Nanobody substitutions against a DUF3906 domain-containing protein

The target, a DUF3906 domain-containing protein from Thermoactinomycetaceae: MSRELYLYRLVAEKEPDGSYNVIVLAPTEEKAFEYAEKELERYTIKTPAVKEWVIEEKKRVRQGTGYVLNGSERKENDK

The starting nanobody binder, numbered sequentially along its chain: EVQLVESGGGLVQAGGSLRLSCAASGFTLSDYDAYWYRQAPGKEREWVAAITTSGTTGYADSVKGRFTISRDNSKNTVYLQMNSLKPEDTAVYYCNVKLPGDDDEANRYWGQGTQVTVSS

Structure prediction before any mutation:
Amino acid sequence: MSRELYLYRLVAEKEPDGSYNVIVLAPTEEKAFEYAEKELERYTIKTPAVKEWVIEEKKRVRQGTGYVLNGSERKENDK
Amino acid sequence: EVQLVESGGGLVQAGGSLRLSCAASGFTLSDYDAYWYRQAPGKEREWVAAITTSGTTGYADSVKGRFTISRDNSKNTVYLQMNSLKPEDTAVYYCNVKLPGDDDEANRYWGQGTQVTVSS
Repeated sequence: MSRELYLYRLVAEKEPDGSYNVIVLAPTEEKAFEYAEKELERYTIKTPAVKEWVIEEKKRVRQGTGYVLNGSERKENDK
Repeated sequence: EVQLVESGGGLVQAGGSLRLSCAASGFTLSDYDAYWYRQAPGKEREWVAAITTSGTTGYADSVKGRFTISRDNSKNTVYLQMNSLKPEDTAVYYCNVKLPGDDDEANRYWGQGTQVTVSS
């Protein structure tokens, strides 16, 4: 059975508040979690204190696959 | 001897709660990332939750907000608190730890599993 890749969007919930959206290609949810954690480490000089990761979305990869991210991850009064 | 032993499964009505335990012996559980998986009859085994050596947790979308993984190092045990259970949560639940190595499946210690059955 060939392994298919999926485009996952995960949310990393930080302490005490806030979050990151992390998007990775992975064959499974466990690998998506693993890759997302490593990607956040590469993104930051000092790894933030992440309380938990949750997979929010999963899509089969094909031409035009993508996600729309809402900028509301910032505080509402930030524009 | 190295062992992982799951317990706490059973029959529960929808909306109910169960707490699963995964007790380790023969090694220090907190030295390894630990995972809960589940497998329903006729389906592939699926990842449910993870807790890393640093204590960071991760959850599959299907259990988000309902399940909580935790670890008690003094008891060498990983837990899965399952709330708001649904019939689709019915499965055998397994814990495992991931050992260093190239082959993820070959480098895991698995428990025997514990059956969770959620009735409507």

Nothing here rests on measurement; every structure and outcome is a computed prediction.

What is the expected effect of R108N, at a CDR3 arginine that forms a salt bridge with the target's E30? It is expected to diminish binding, and the starting design remains the baseline. The mutant has no reliable modelled placement on the target. Asparagine is shorter and uncharged, so losing the charge pair is the likely cost.

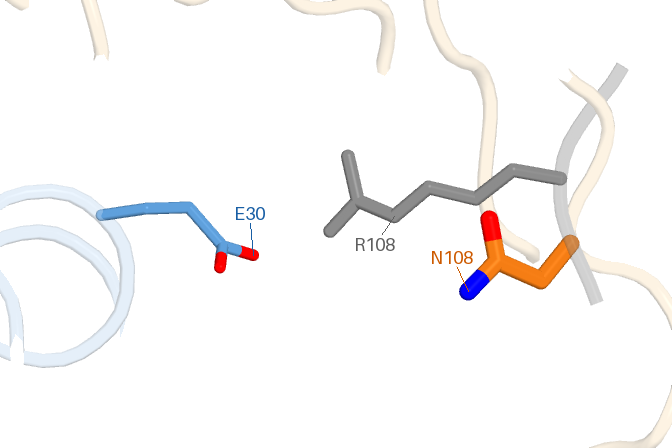
R108N beside the target's E30, with the old side chain gray, the new one orange and target residues blue. Only one of the repeated predictions is pictured each time, with dashes for its possible hydrogen bonds; the text goes by what most predictions agree on, which may be fewer bonds.

Does T57L+K98D make the binder stick better? T57 in CDR2 hydrogen-bonds backbone to backbone with target W53, while K98 in CDR3 pairs with target E34 and lies near target K31. No, predicted binding is worse, and the binding geometry becomes uncertain. Aspartate may repel E34, but the two substitutions cannot be judged separately.

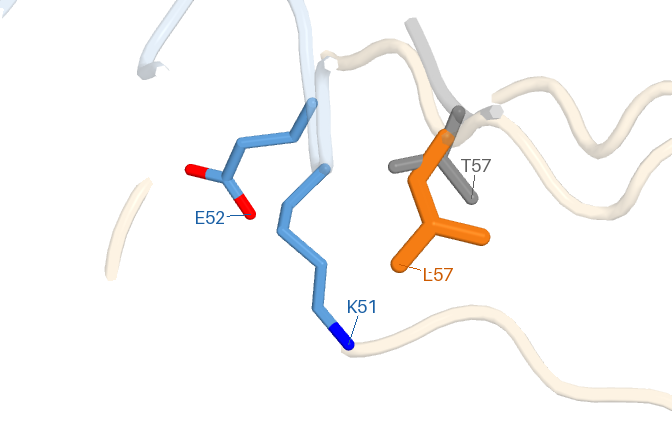
T57L with the target's K51 and E52.

Is T52V worth making, where the CDR2 threonine rests against target F33? Probably, yes. A gain in binding is predicted, and this mutant becomes the baseline. Valine keeps the F33 contact. It has nearly threonine's shape, with a methyl replacing the hydroxyl, which probably suits an aromatic neighbor better.

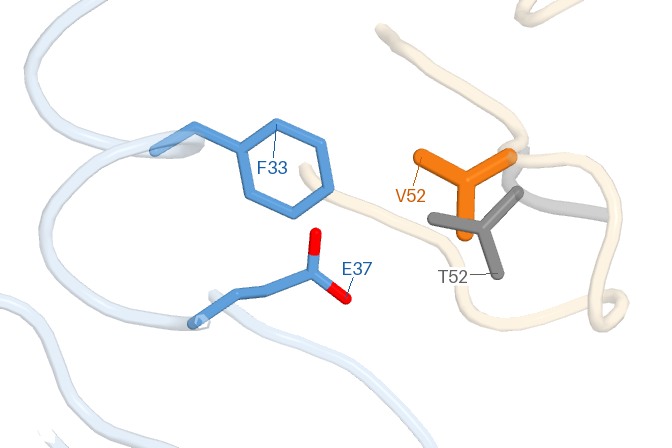
T52V with the target's F33 and E37.

Does V52Y, replacing that valine against target F33, make the binder stickier? No, it is predicted to be far less sticky, and the baseline stands. No dependable complex emerges. Aromatic rings can pack well together, but this spot probably lacks room for tyrosine.

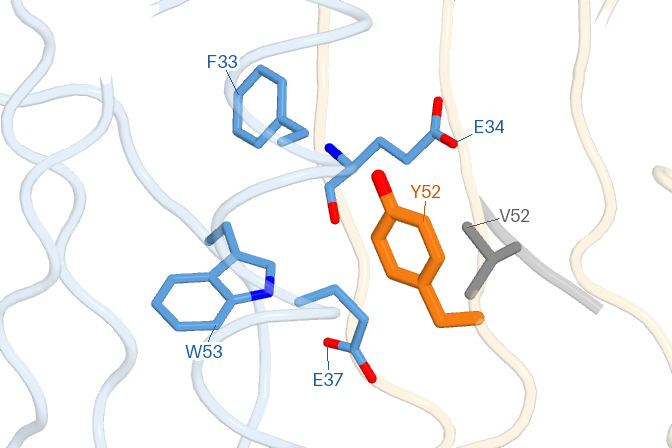
V52Y with the target's F33, E34, E37 and W53.

What should we expect from V52M+T53V+T56I in CDR2? V52 touches target F33, T53 has no lasting contact, and T56 lies against target V50. Binding is expected to fall sharply, so none is kept. The mutant cannot be placed with confidence. The longer methionine may crowd F33, though this mutant alone cannot single it out.

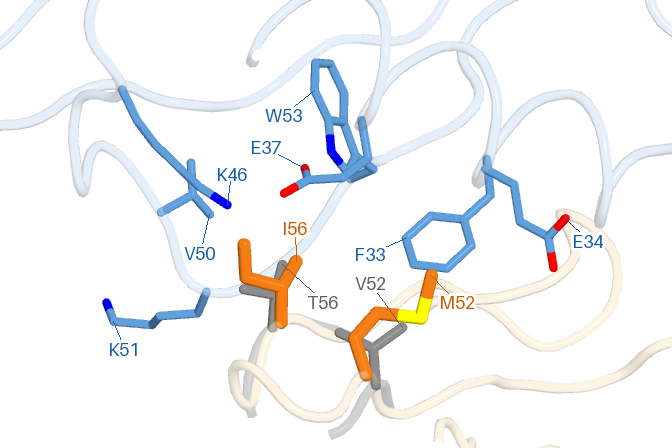
T56I and V52M with the target's F33, E34, E37, K46, V50, K51 and W53.

Does Y35S+T56D+G58R improve the binder's hold? Y35 in CDR1 sits against target E30, T56 meets target V50, and G58 in CDR2 only grazes target F33 and W53. No, modelled binding is much worse, and the baseline stays. The docking becomes unreliable. Possible causes include removing the tyrosine ring, putting a charge beside valine and forcing arginine into glycine's space.

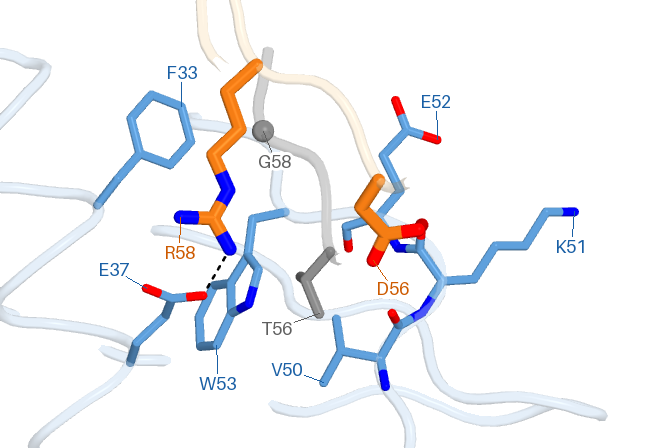
T56D and G58R with the target's F33, E37, V50, K51, E52 and W53.

Is T56Q+G58A worthwhile, changing the same threonine on target V50 and the glycine skimming target F33 and W53? Probably so. Predicted binding rises, and both substitutions join T52V in the baseline.

Q56 still touches V50 and adds hydrogen bonds to its backbone and to W53. A58 packs against both aromatic residues, although the binder's framework W47 loses contact with target E30 and F33. A longer polar side chain and a gap-filling methyl both plausibly help, but their shares are unknown.

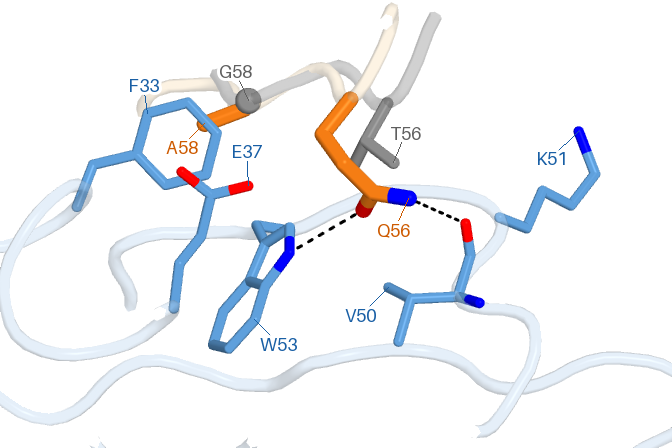
T56Q and G58A with the target's F33, E37, V50, K51 and W53.

Is the binder stickier with Y35T+V52W+Y59I? Y35 contacts target E30 and V52 target F33, while Y59 in CDR2 lies on target E52 and makes backbone hydrogen bonds with target W53 and I55. No, it is predicted to be much less sticky and is set aside. Its position on the target is unresolved. Tryptophan may overfill position 52 as tyrosine seemed to, but two rings are also lost elsewhere.

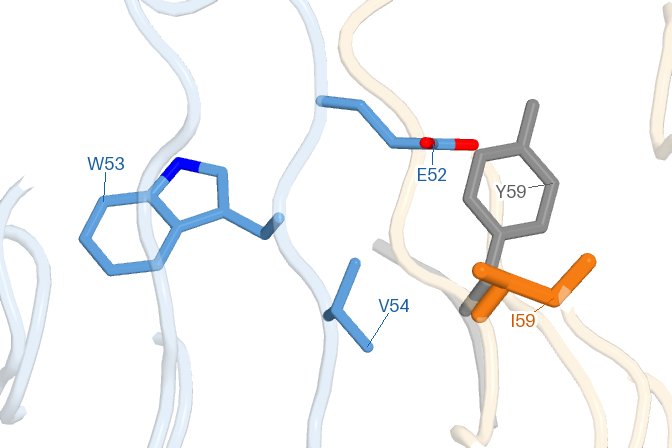
Y59I with the target's E52, W53 and V54.

How is A50L+Q56Y+A58M expected to affect binding? Both CDR2 alanines touch target F33, A58 also meets target W53, and Q56 hydrogen-bonds to target V50 and W53. It is expected to weaken binding greatly, leaving the baseline unchanged. No trustworthy arrangement is found. All three side chains grow, so crowding is a reasonable guess, perhaps along with the loss of glutamine's bonds.

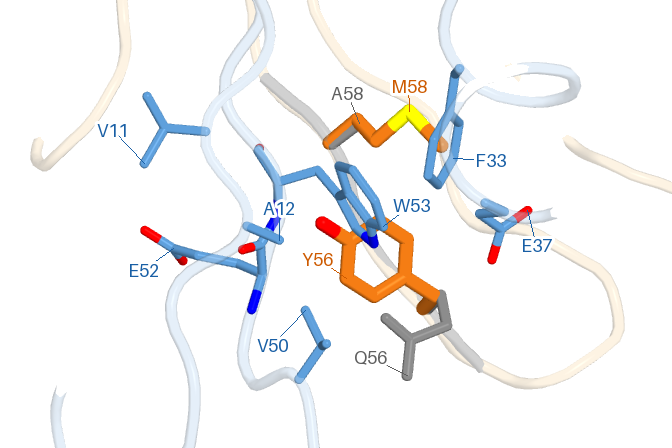
Q56Y and A58M, laid onto the earlier design's pose, with the target's V11, A12, F33, E37, V50, E52 and W53.

Does T28A, at a CDR1 position with no steady hold on the target, make the binder stick better? No, predicted binding stays roughly where it was, and T28 is retained. Alanine makes no lasting contact either, though the binder's framework Y37 gains some packing against target E30. Position 28 probably lies outside the interface.

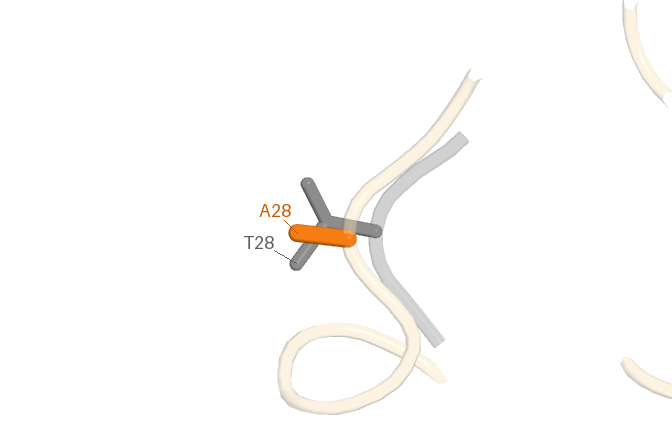
T28A, with no target residue near enough to be drawn.

Is A50T+T57I+Y59N worth adopting? A50 touches target F33, T57 bonds to the backbone of target W53, and Y59 rests on target E52 while bonding to the W53 and I55 backbone. Not for binding; little change is expected, so the baseline holds.

T50 keeps the F33 contact, and I57 adds packing on E52 and a backbone bond to target K51. N59, however, only brushes its neighbors, and the binder's Q56 and D61 lose their bonds to the backbone of target V50 and I55. Other contacts appear, including the salt bridge from binder K98 to target E34. Gains and losses may cancel.

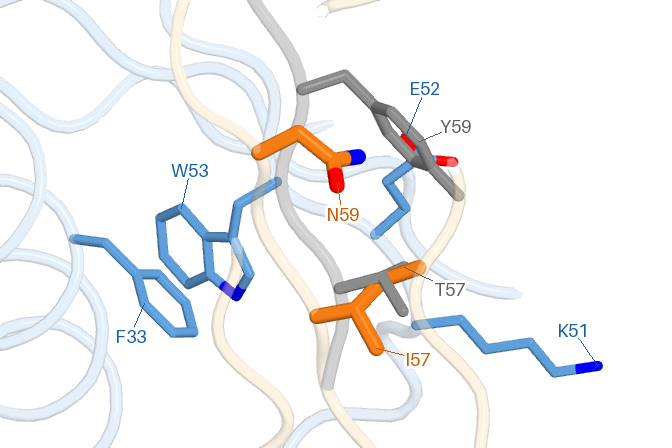
T57I and Y59N with the target's F33, K51, E52 and W53.

Does N96L+G101L in CDR3 add stickiness, given that N96 scarcely reaches target E30 and G101 has no stable contact? No, the mutant is predicted to be less sticky and is dropped. L96 still only grazes E30, while L101 meets target K38. Target E34 pairs with binder K98 but also has the like-charged binder D33 nearby. These contacts do not clearly explain the decline.

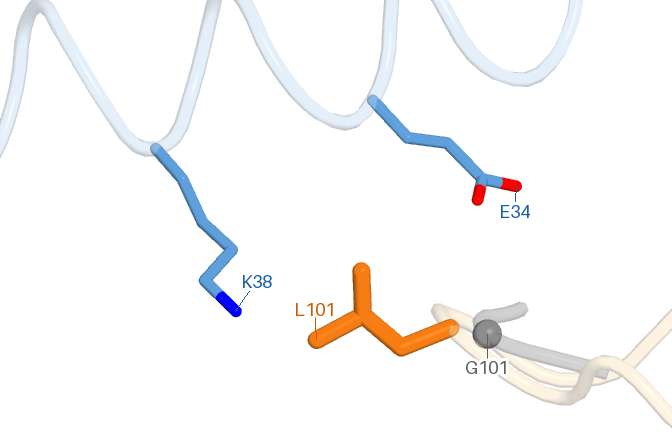
G101L with the target's E34 and K38.

What is the expected effect of V52M alone, at the valine touching target F33? Binding is expected to drop steeply, and valine stays. The model finds no convincing complex. Methionine could therefore account for the V52M+T53V+T56I result by itself. Like tyrosine, it suggests that position 52 needs compactness as well as nonpolar character.

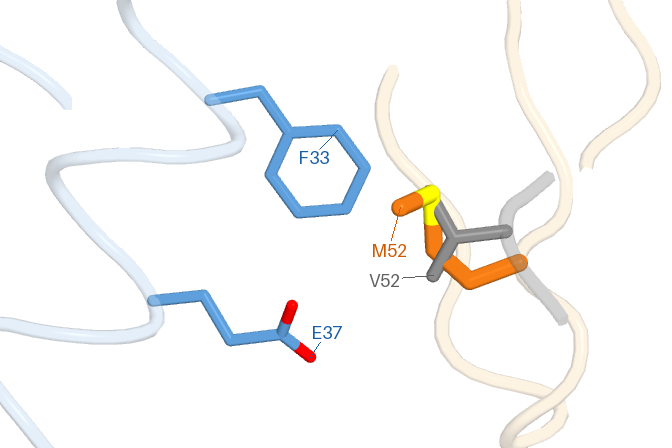
V52M with the target's F33 and E37.

Does Y35R, replacing the ring that lies against target E30, help the binder stick? No, predicted binding is far worse, so tyrosine remains. Arginine does form salt bridges with target E30 and E34, but the binder shifts. Its W47 trades contact with target I55 for E30 and F33, and Q56 and Y59 lose their bonds to the backbone of target V50 and I55. The new charge pairs apparently cannot repay the disturbed fit along the target's strand.

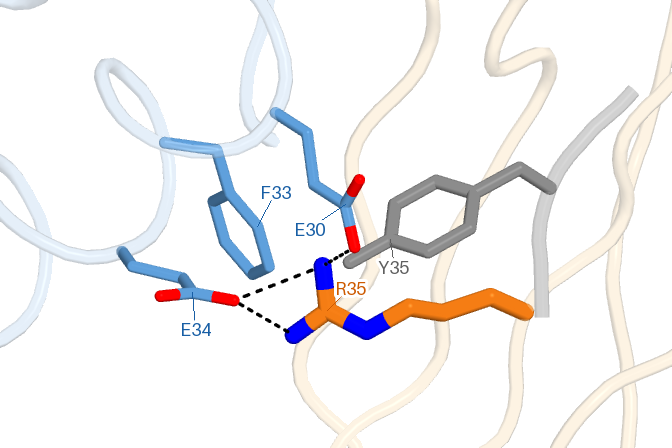
Y35R with the target's E30, F33 and E34.

Is T57I+Y59F+D102T worth a try? T57 bonds to the backbone of target W53, Y59 lies on target E52 and bonds to the W53 and I55 backbone, and D102 in CDR3 has no persistent contact. Probably, yes. Stronger binding is predicted, and all three enter the baseline.

I57 keeps its backbone bond and adds packing on E52, F59 preserves tyrosine's contacts, and T102 stays uninvolved. Unlike A50T+T57I+Y59N, this mutant combines isoleucine with a ring at 59, which may cover the nonpolar stem of E52 better. Removing a negative charge near an acidic target could also help; no substitution is isolated.

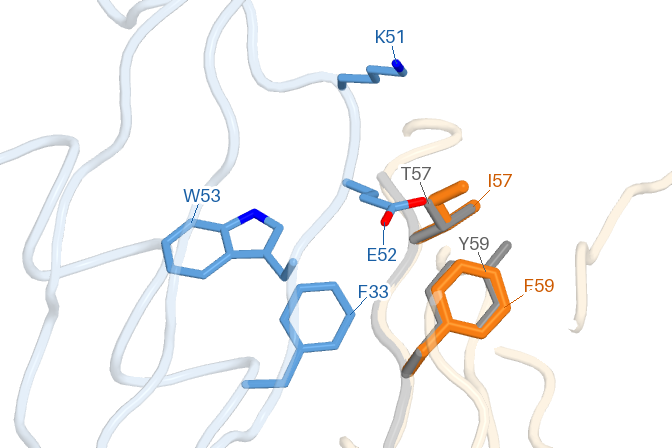
Y59F and T57I with the target's F33, K51, E52 and W53.

Does A58L+F59A make the binder stickier? A58 nestles against target F33 and W53, and F59 covers target E52 while bonding to the W53 and I55 backbone. No, it is predicted to be far less sticky, and neither is kept. The modelled placement is unreliable. Leucine may be too large for its slot, while alanine gives up the ring's packing.

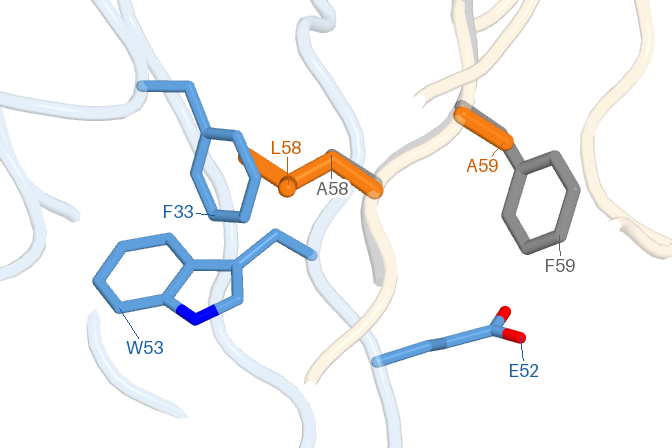
F59A and A58L, laid onto the earlier design's pose, with the target's F33, E52 and W53.

The best design overall carries T52V+T56Q+T57I+G58A+Y59F+D102T, has a confidently modelled interface and is predicted to bind far better than the start: EVQLVESGGGLVQAGGSLRLSCAASGFTLSDYDAYWYRQAPGKEREWVAAIVTSGQIAFADSVKGRFTISRDNSKNTVYLQMNSLKPEDTAVYYCNVKLPGTDDEANRYWGQGTQVTVSS

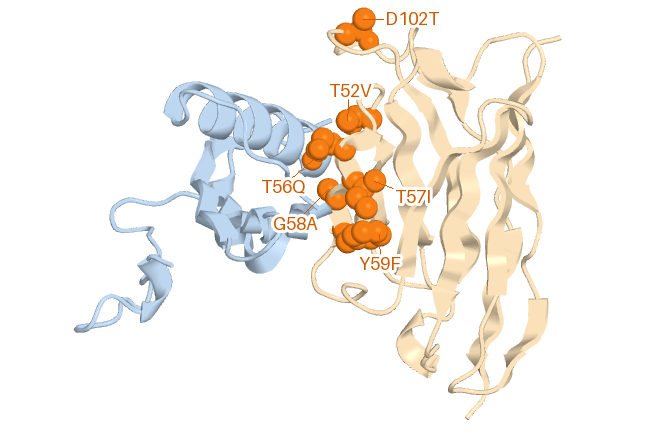
The whole final complex, with the target pale blue, the binder pale orange and the side chains that differ from the start as orange spheres.

Against this target, the predictions favor a close CDR2 fit. Binder positions 57, 59 and framework 61 pair with the backbone of the target's strand at W53 and I55. Around target F33 they favor small side chains: valine at 52, alanine at 58 and alanine, or possibly threonine, at 50. The best design also has glutamine at 56 bonding to target V50 and W53, and isoleucine at 57 and phenylalanine at 59 covering target E52, though these were only tested in combinations.

Around that core, the predictions favor keeping the binder's Y35, Y37 and R108 against target E30. The final model also has binder W47 on target E29 and I55, and salt bridges from binder K64 to target E56 and binder D103 to target K31. They argue against long or bulky residues at 52, probably also at 58, against losing the charge at 108, and against new salt bridges that come at the expense of the strand pairing.